Substitutions in a nanobody against a SiaC family protein

The target is a SiaC family regulatory phosphoprotein domain-containing protein from Bacteroidia, possibly a single domain of it: MEALKILANESNPAVYFDCKHERFEIRGNSMPENARAFYEPIIAWLDNYADDPCPKTEMIFQMNLLNTSSTKLFIDIFKKINKIVDTGNSEVNVIWYYNYGDDDIWEVGVEFKDFCKSSFELIPIND

The starting binder is a nanobody (VHH): QVQLQESGGGLVQAGGSLRLSCAASGNTFSIHSMGWYRQAPGKEREFVAAIILRRFTDYADSVKGRFTISRDNAKNTVYLQMNSLKPEDTAVYYCASMSSRYWGQGTQVTVSS

Backbone model:
């Protein structure tokens, strides 16, 4: 399956999904002008990936900003992560980074930990 | 741990209404996303409705516009208001956390024609 690479900008996070190199990450700011248009190819990639996943899927989120429309699309992302878990064909773990003292990103991580079927680690970053 | 208990099921005529309740007890602070599933005899359990991250609602196409999910955080209770009921809505209805870690015992809904 071909890797997904999206470069970050001021409004959109970087996305790097690559089974071959065991890297699955979304990092940066998320306030896209059209959240559905930005996230739809990411969700589709994960949907196809669930059909033949790698034996190990470590999904990393490091968000500096996540607006309401992006949070809604993250529900669809985590639905696909749950689908991957349900296959039983991949060992799935989620790592959710948050800046120490950033209650907003921490709280969203807590909420998605409750939603997600996989193991899920909340990790503070000092700075 | 969390315990979930459904109530409000019963027998109702087609076109009628029922309101199901799902009361959560135990360590309920950690429950942000809850849903309703149903299972008719001889069928697989299917998704009905969810309230996700305490605020986003989602519905199966077959119930959209007829059913409404809501949440009372003070009572740790999720509700399913079922209107315009049809015989095909007949099933055991379960509430569950969306991670599938916690399930209720189920409540029977029977819609007669």
């Amino acid at each position: 399956m071909e890797a997904l690479k999206i470069l970050a900008n001021e409004s959109n996070p970087a996305v790097y999904f690559d089974c071959k190199h065991e890297r699955f990450e979304i990092r940066g700011n998320s306030m896209p002008e059209n959240a559905r248009a930005f996230y739809e190819p990411i969700i589709a990639w994960l949907d196809n990936y669930a059909d033949d996943p790698c034996p190990k899927t470590e999904m990393i989120f490091q968000m500096n900003l996540l607006n309401t429309s992006s949070t809604k699309l993250f529900i669809d992302i985590f639905k696909k992560i749950n689908k991957i878990v349900d296959t039983g064909n991949s060992e799935v773990n989620v790592i959710w980074y948050y800046n120490y003292g950033d209650d907003d990103i921490w709280e969203v991580g807590v909420e998605f930990k409750d939603f997600c079927k996989s193991s899920f680690e909340l990790i503070p970053i000092n700075d | 741990q969390v315990q979930l208990q459904e109530s409000g099921g019963g027998l109702v005529q087609a076109g009628g209404s029922l309101r199901l309740s799902c009361a959560a007890s135990g360590n309920t602070f950690s429950i942000h996303s809850m849903g309703w599933y149903r299972q008719a005899p001889g069928k697989e359990r299917e998704f009905v409705a969810a309230i996700i991250l305490r605020r986003f609602t989602d519905y199966a196409d077959s119930v959209k516009g007829r059913f409404t999910i809501s949440r009372d955080n003070a009572k740790n209770t999720v509700y399913l208001q079922m209107n315009s009921l049809k015989p095909e809505d007949t099933a055991v209805y379960y509430c569950a956390s969306m991670s599938s870690r916690y399930w209720g015992q189920g409540t029977q809904v029977t819609v007669s024609s």

The site is mostly helical. One stretch of the target supplies T68, T71, K72, I75 and K79, and another runs from V110 to F115, followed by loop residues C116 and K117. Numbering is sequential along each chain and follows no antibody scheme. All structures and outcomes here are computed, not measured, with each effect taken from a comparison of predicted interfaces.

In the starting nanobody, H32 and S33 of CDR1 make backbone hydrogen bonds to target D114. In CDR2, I52, L53 and F56 gather around target I75, while R55 and D58 form salt bridges with target E111 and K79 respectively. In CDR3, M98 rests on target F115 and R101 hydrogen-bonds to the backbone of target C116. Each mutant is made from the current lead, initially this design, and compared with it.

S100G, in CDR3, leaves computed binding about the same. The serine only grazes target K117, and glycine makes no lasting contact, so there appears to be little to lose by removing this side chain. The starting design remains the lead.

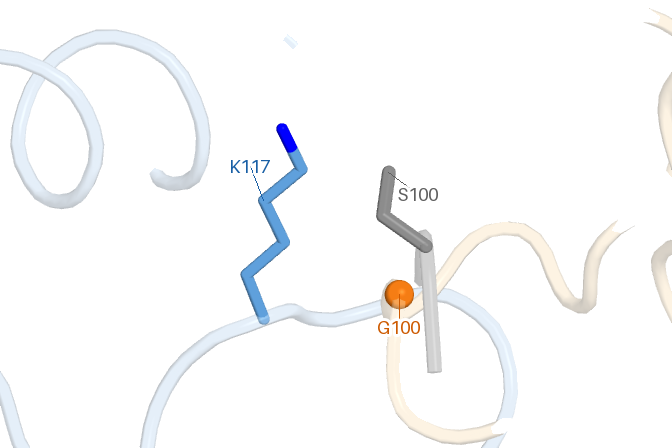
S100G beside target K117, with the old side chain in gray, the new one in orange and target residues in blue. Each close-up shows one of several predicted models, with close polar atoms joined by dashes; the discussion ignores those that don't recur across predictions.

With R55E, in CDR2, computed binding goes down sharply. The arginine forms a salt bridge with target E111, and the mutant cannot be placed on the target with confidence. Putting a negative charge near a glutamate is a plausible cause, though there is no reliable structure to confirm it.

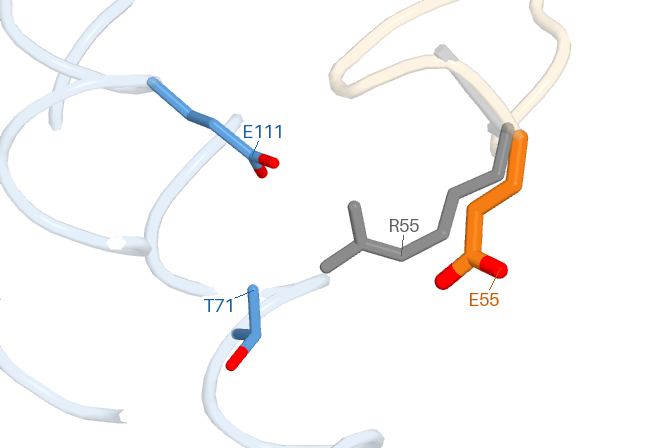
R55E with target T71 and E111.

S99R, in CDR3, makes the nanobody far less likely to bind, by the model. The serine lies in light contact with target D114 through K117, and the mutant has no dependable binding geometry. Arginine may be too bulky for a position so near the target, or its charge may sit badly beside K117.

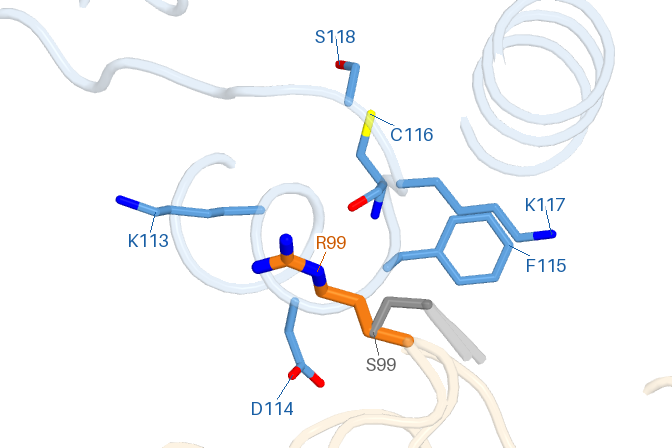
S99R with the target stretch from K113 to S118.

Computed binding goes up with S100E, in CDR3. Where serine only brushes target K117, glutamate lies against the lysine and forms a salt bridge with it. Its added length and negative charge seem to turn a near miss into a useful contact. This mutant becomes the current lead.

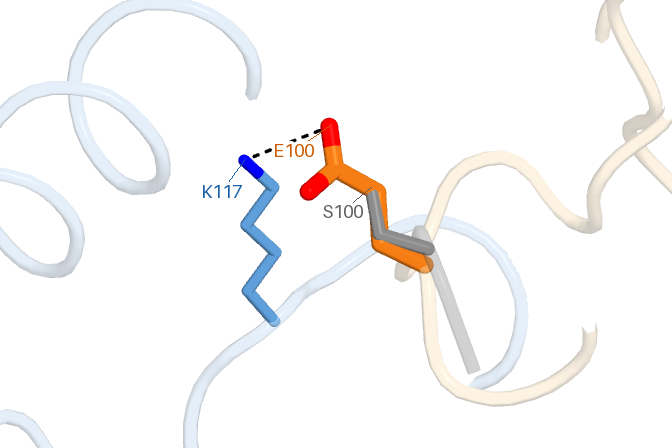
S100E with target K117.

H32Y in CDR1 and M98G in CDR3 are made together, and computed binding goes up. Y32 keeps the histidine's contacts with target E111 and D114, including the backbone hydrogen bond, and its larger ring also reaches V110. G98 gives up most of the methionine's contact with target F115. Elsewhere, binder R54 gains a salt bridge with target E107. The broader aromatic surface may help, as may extra freedom in CDR3, but neither substitution is tested alone. Both are carried forward with S100E.

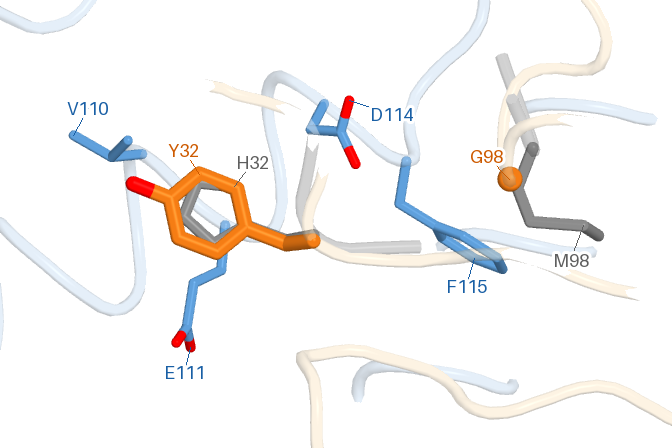
H32Y and M98G with target V110, E111, D114 and F115.

The mutant combining S33N in CDR1 with R55E in CDR2 is less likely to bind, by the model. N33 retains the backbone hydrogen bond to target D114, adds hydrogen bonds to D114 and the E111 backbone, and touches F115. Binder L53 also gains contact with target I75, and binder S99 with target F115. However, position 55 loses its salt bridge with target E111, and binder Y32 loses its backbone hydrogen bond to D114. The losses apparently outweigh the new contacts.

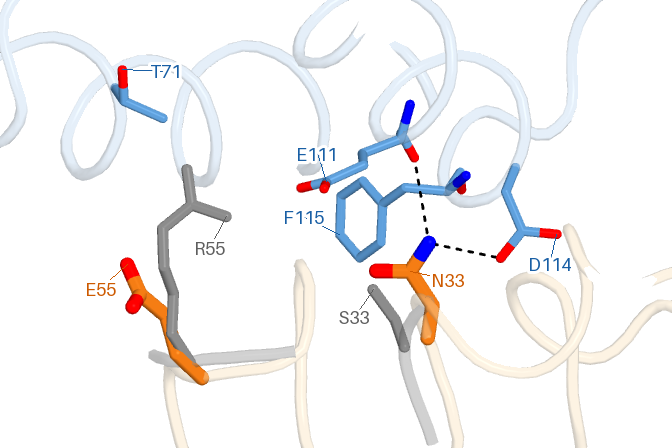
S33N and R55E with target T71, E111, D114 and F115.

L53Y, in CDR2, sends computed binding far down. Leucine fits against target E111 and F112, whereas the tyrosine mutant yields no trustworthy complex. The space here may be too tight for a large ring with a polar tip.

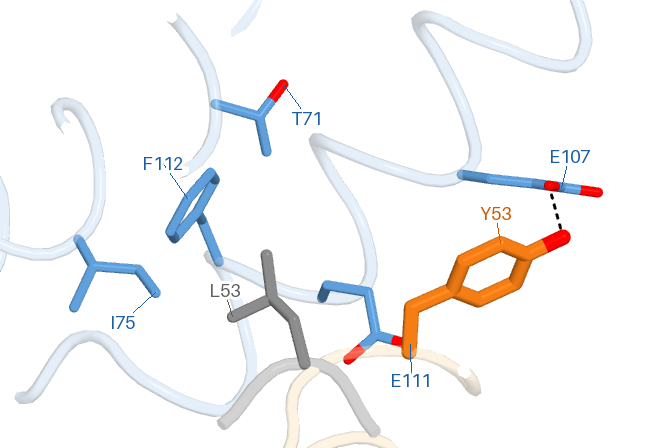
L53Y with target T71, I75, E107, E111 and F112.

With R101W, in CDR3, computed binding goes down. Arginine hydrogen-bonds to the backbone of target C116, and tryptophan finds no stable contact in its place. This edge of the site seems to suit a long, flexible hydrogen-bond donor better than a rigid ring.

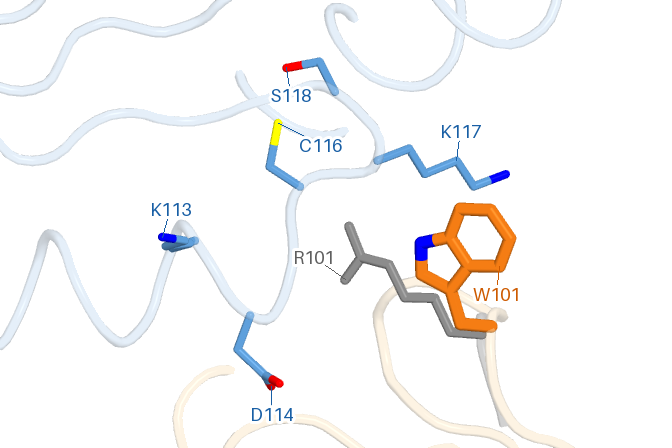
R101W with target K113, D114, C116, K117 and S118.

F56T, in CDR2, leaves the nanobody much less likely to bind, by the model. The phenyl ring spans target T68, T71, K72 and I75, while threonine reaches only I75. Binder L53 picks up contact with I75 too, but that does not appear to replace the ring's broad cover of the helix.

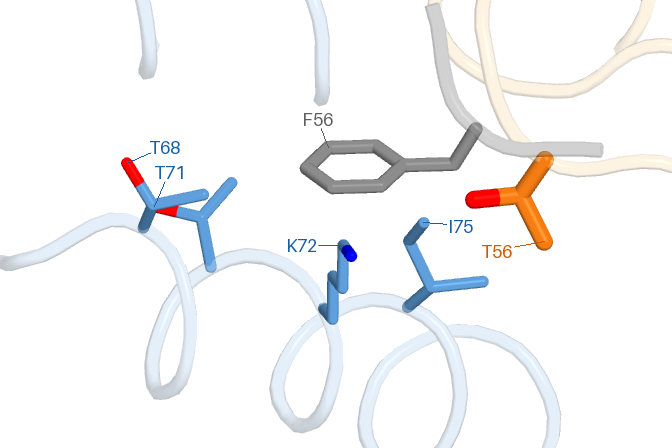
F56T with target T68, T71, K72 and I75.

When L53F and R55E are combined in CDR2, computed binding goes down steeply. F53 keeps the leucine's contacts with target E111 and F112 and adds I75. Meanwhile, the salt bridge from position 55 to target E111 disappears, as does the one from binder R54 to target E107. This mutant by itself cannot divide the loss between the substitutions.

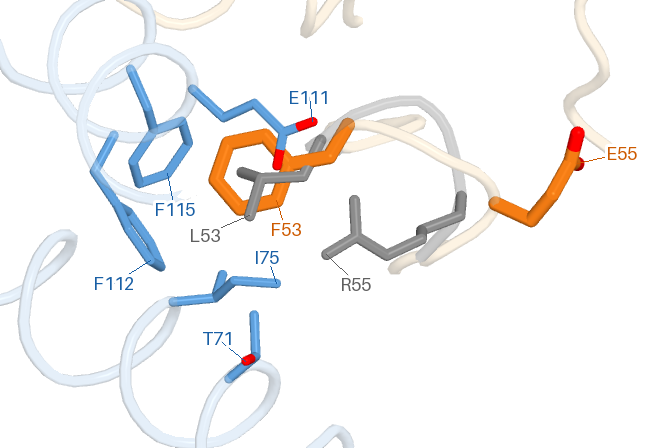
L53F and R55E with target T71, I75, E111, F112 and F115.

R55E alone, now made on the lead carrying Y32, G98 and E100, brings computed binding down. Again the salt bridge with target E111 is lost and the glutamate finds no partner. The drop is smaller than with L53F included, which suggests that phenylalanine adds a cost in that pair despite its extra contact. It is similar in size to the drop with S33N included, so asparagine shows no clear benefit.

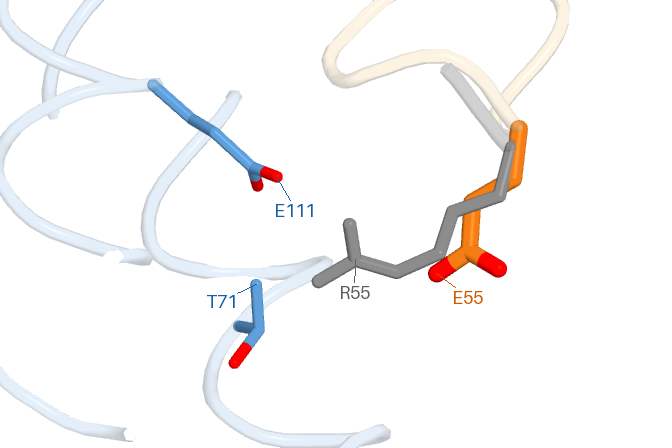
R55E beside target T71 and E111.

With S33D in CDR1 and R101F in CDR3, the nanobody is far less likely to bind, by the model. In the lead, S33 hydrogen-bonds to target D114 and R101 to the backbone of target C116, but the mutant has no reliable placement. Aspartate could be repelled by D114, and a phenylalanine side chain cannot donate a hydrogen bond. Either or both may be responsible.

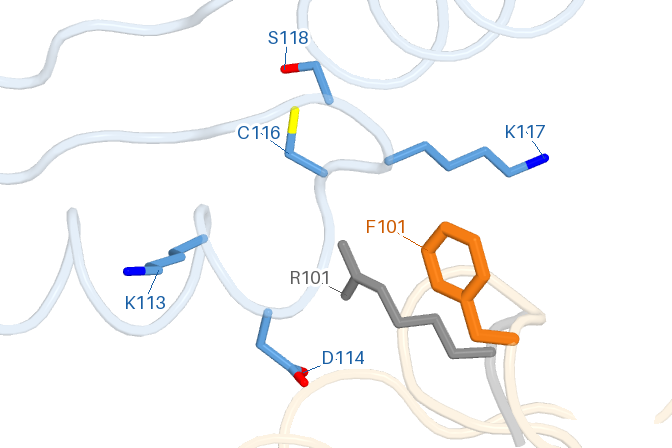
R101F, with the mutant laid onto the earlier design's pose, near target K113, D114, C116, K117 and S118.

R55S and F56I, neighbors in CDR2, together take computed binding down a long way. Serine loses the salt bridge with target E111, and isoleucine holds on to target I75 but not T68, T71 or K72. Isoleucine thus covers no more of the helix than threonine does, despite being more hydrophobic, although its share of the loss is not isolated.

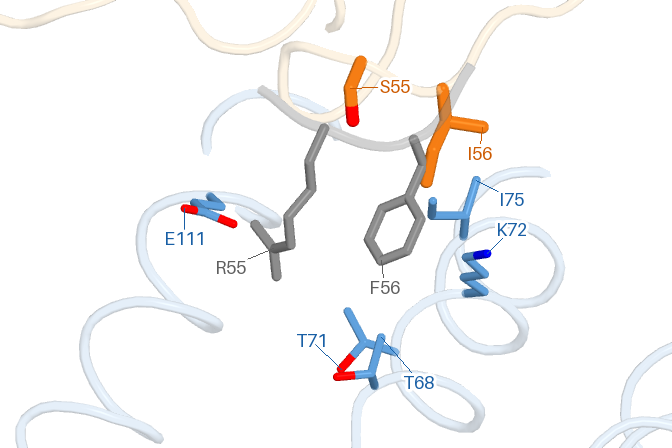
R55S and F56I with target T68, T71, K72, I75 and E111.

Computed binding goes down with I31R, in CDR1. Both isoleucine and arginine make only glancing contact with target D114, so the contacts do not explain the result. The lead keeps I31.

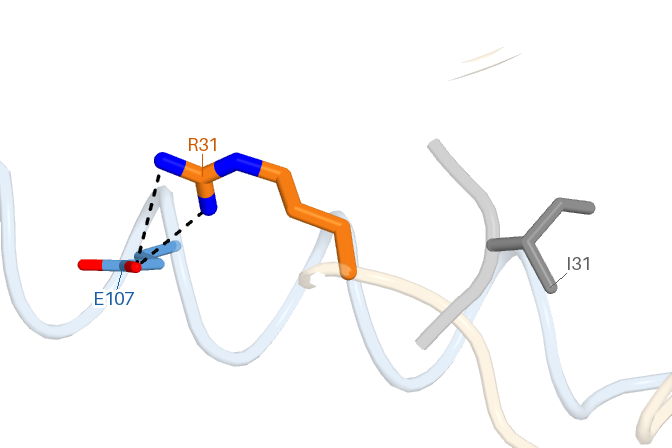
I31R near target E107, with the old binder laid onto the new pose.

With F29S, also in CDR1, computed binding goes up. Neither residue has a persistent contact with the target, so any effect is presumably indirect, perhaps through the shape of the loop. The mutant becomes the current lead. In its predicted complex, binder R54 pairs with target E111, and binder R101 forms a salt bridge with target D114.

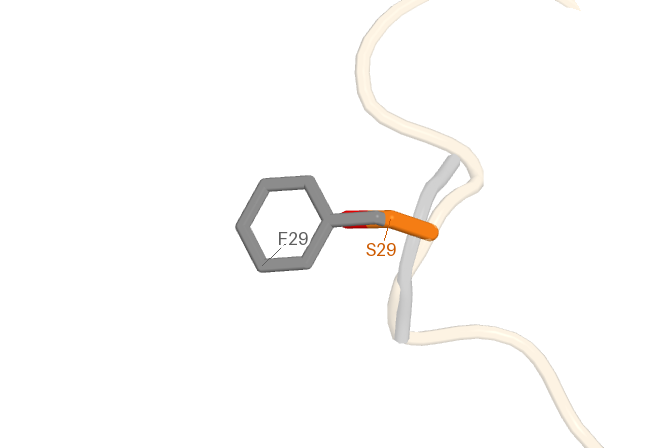
F29S, with no target residue close enough to be drawn.

E100Y and R101K together, in CDR3, make the nanobody much less likely to bind, by the model. Tyrosine still lies against target K117 but cannot form the salt bridge. Lysine keeps the positive charge at 101 yet fails to hold target D114, and binder R54 also loses its bridge to target E111. The loss of these charge pairs probably explains the drop, which cannot be assigned to either substitution alone.

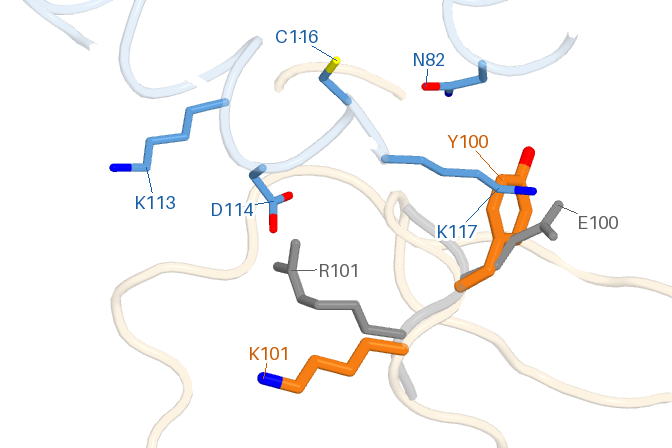
E100Y and R101K with target N82, K113, D114, C116 and K117.

F56S, in CDR2, drives computed binding far down. The ring that covers target T68, T71, K72 and I75 is gone, and the model settles on no convincing complex. As with threonine, a small polar side chain seems unable to stand in for it.

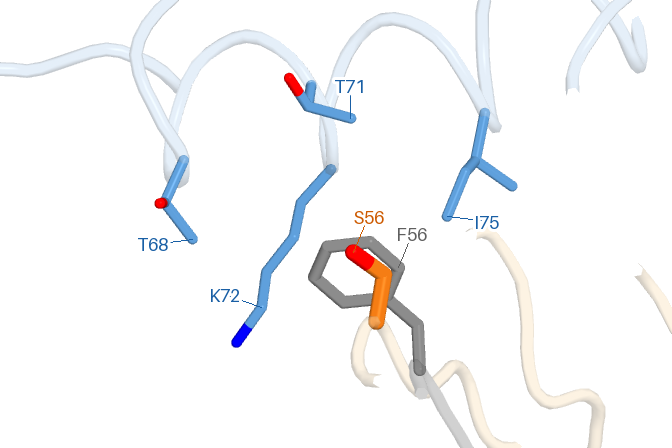
F56S with target T68, T71, K72 and I75.

The best design overall carries F29S, H32Y, M98G and S100E, and its computed binding is far above that of the start: QVQLQESGGGLVQAGGSLRLSCAASGNTSSIYSMGWYRQAPGKEREFVAAIILRRFTDYADSVKGRFTISRDNAKNTVYLQMNSLKPEDTAVYYCASGSERYWGQGTQVTVSS

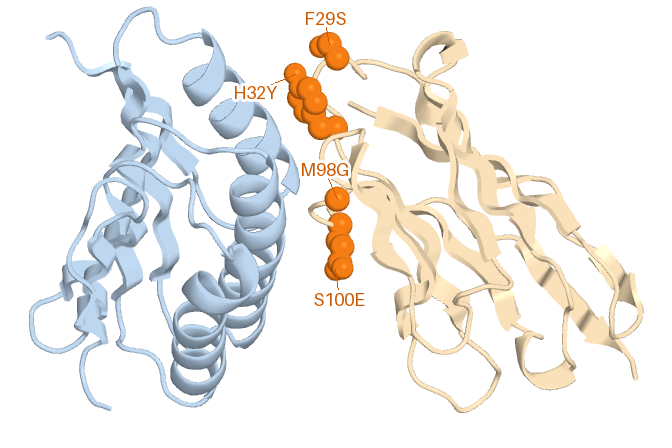
The whole final complex, with the target in pale blue, the binder in pale orange and the side chains that differ from the start as orange spheres.

Against this target, the predictions favor a hydrophobic patch in CDR2 surrounded by matched charges. Binder position 56 does best with phenylalanine, which spans the target helix from T68 to I75, and position 53 with leucine, which fits against target E111 and F112. Around them, the favored residues are arginine at 55 for target E111, glutamate at 100 for target K117, and arginine at 101 for target D114 or the nearby backbone. Binder I52 on target I75 and F115, R54 on target E111 and D58 on target K79 also belong to the modelled interface, though none is varied.

Near target D114, the predictions favor keeping the small, hydrogen-bonding serines at binder positions 33 and 99. Tyrosine at 32 and glycine at 98 are supported only as a pair, while serine at 29 and isoleucine at 31 are preferred for reasons the contacts do not reveal. The changes to avoid, by the model, are a smaller side chain at 56, an aromatic ring at 53 or 101, a negative charge at 55 and arginine at 31 or 99. In these mutants, extra contacts elsewhere never make up for a lost salt bridge in computed binding.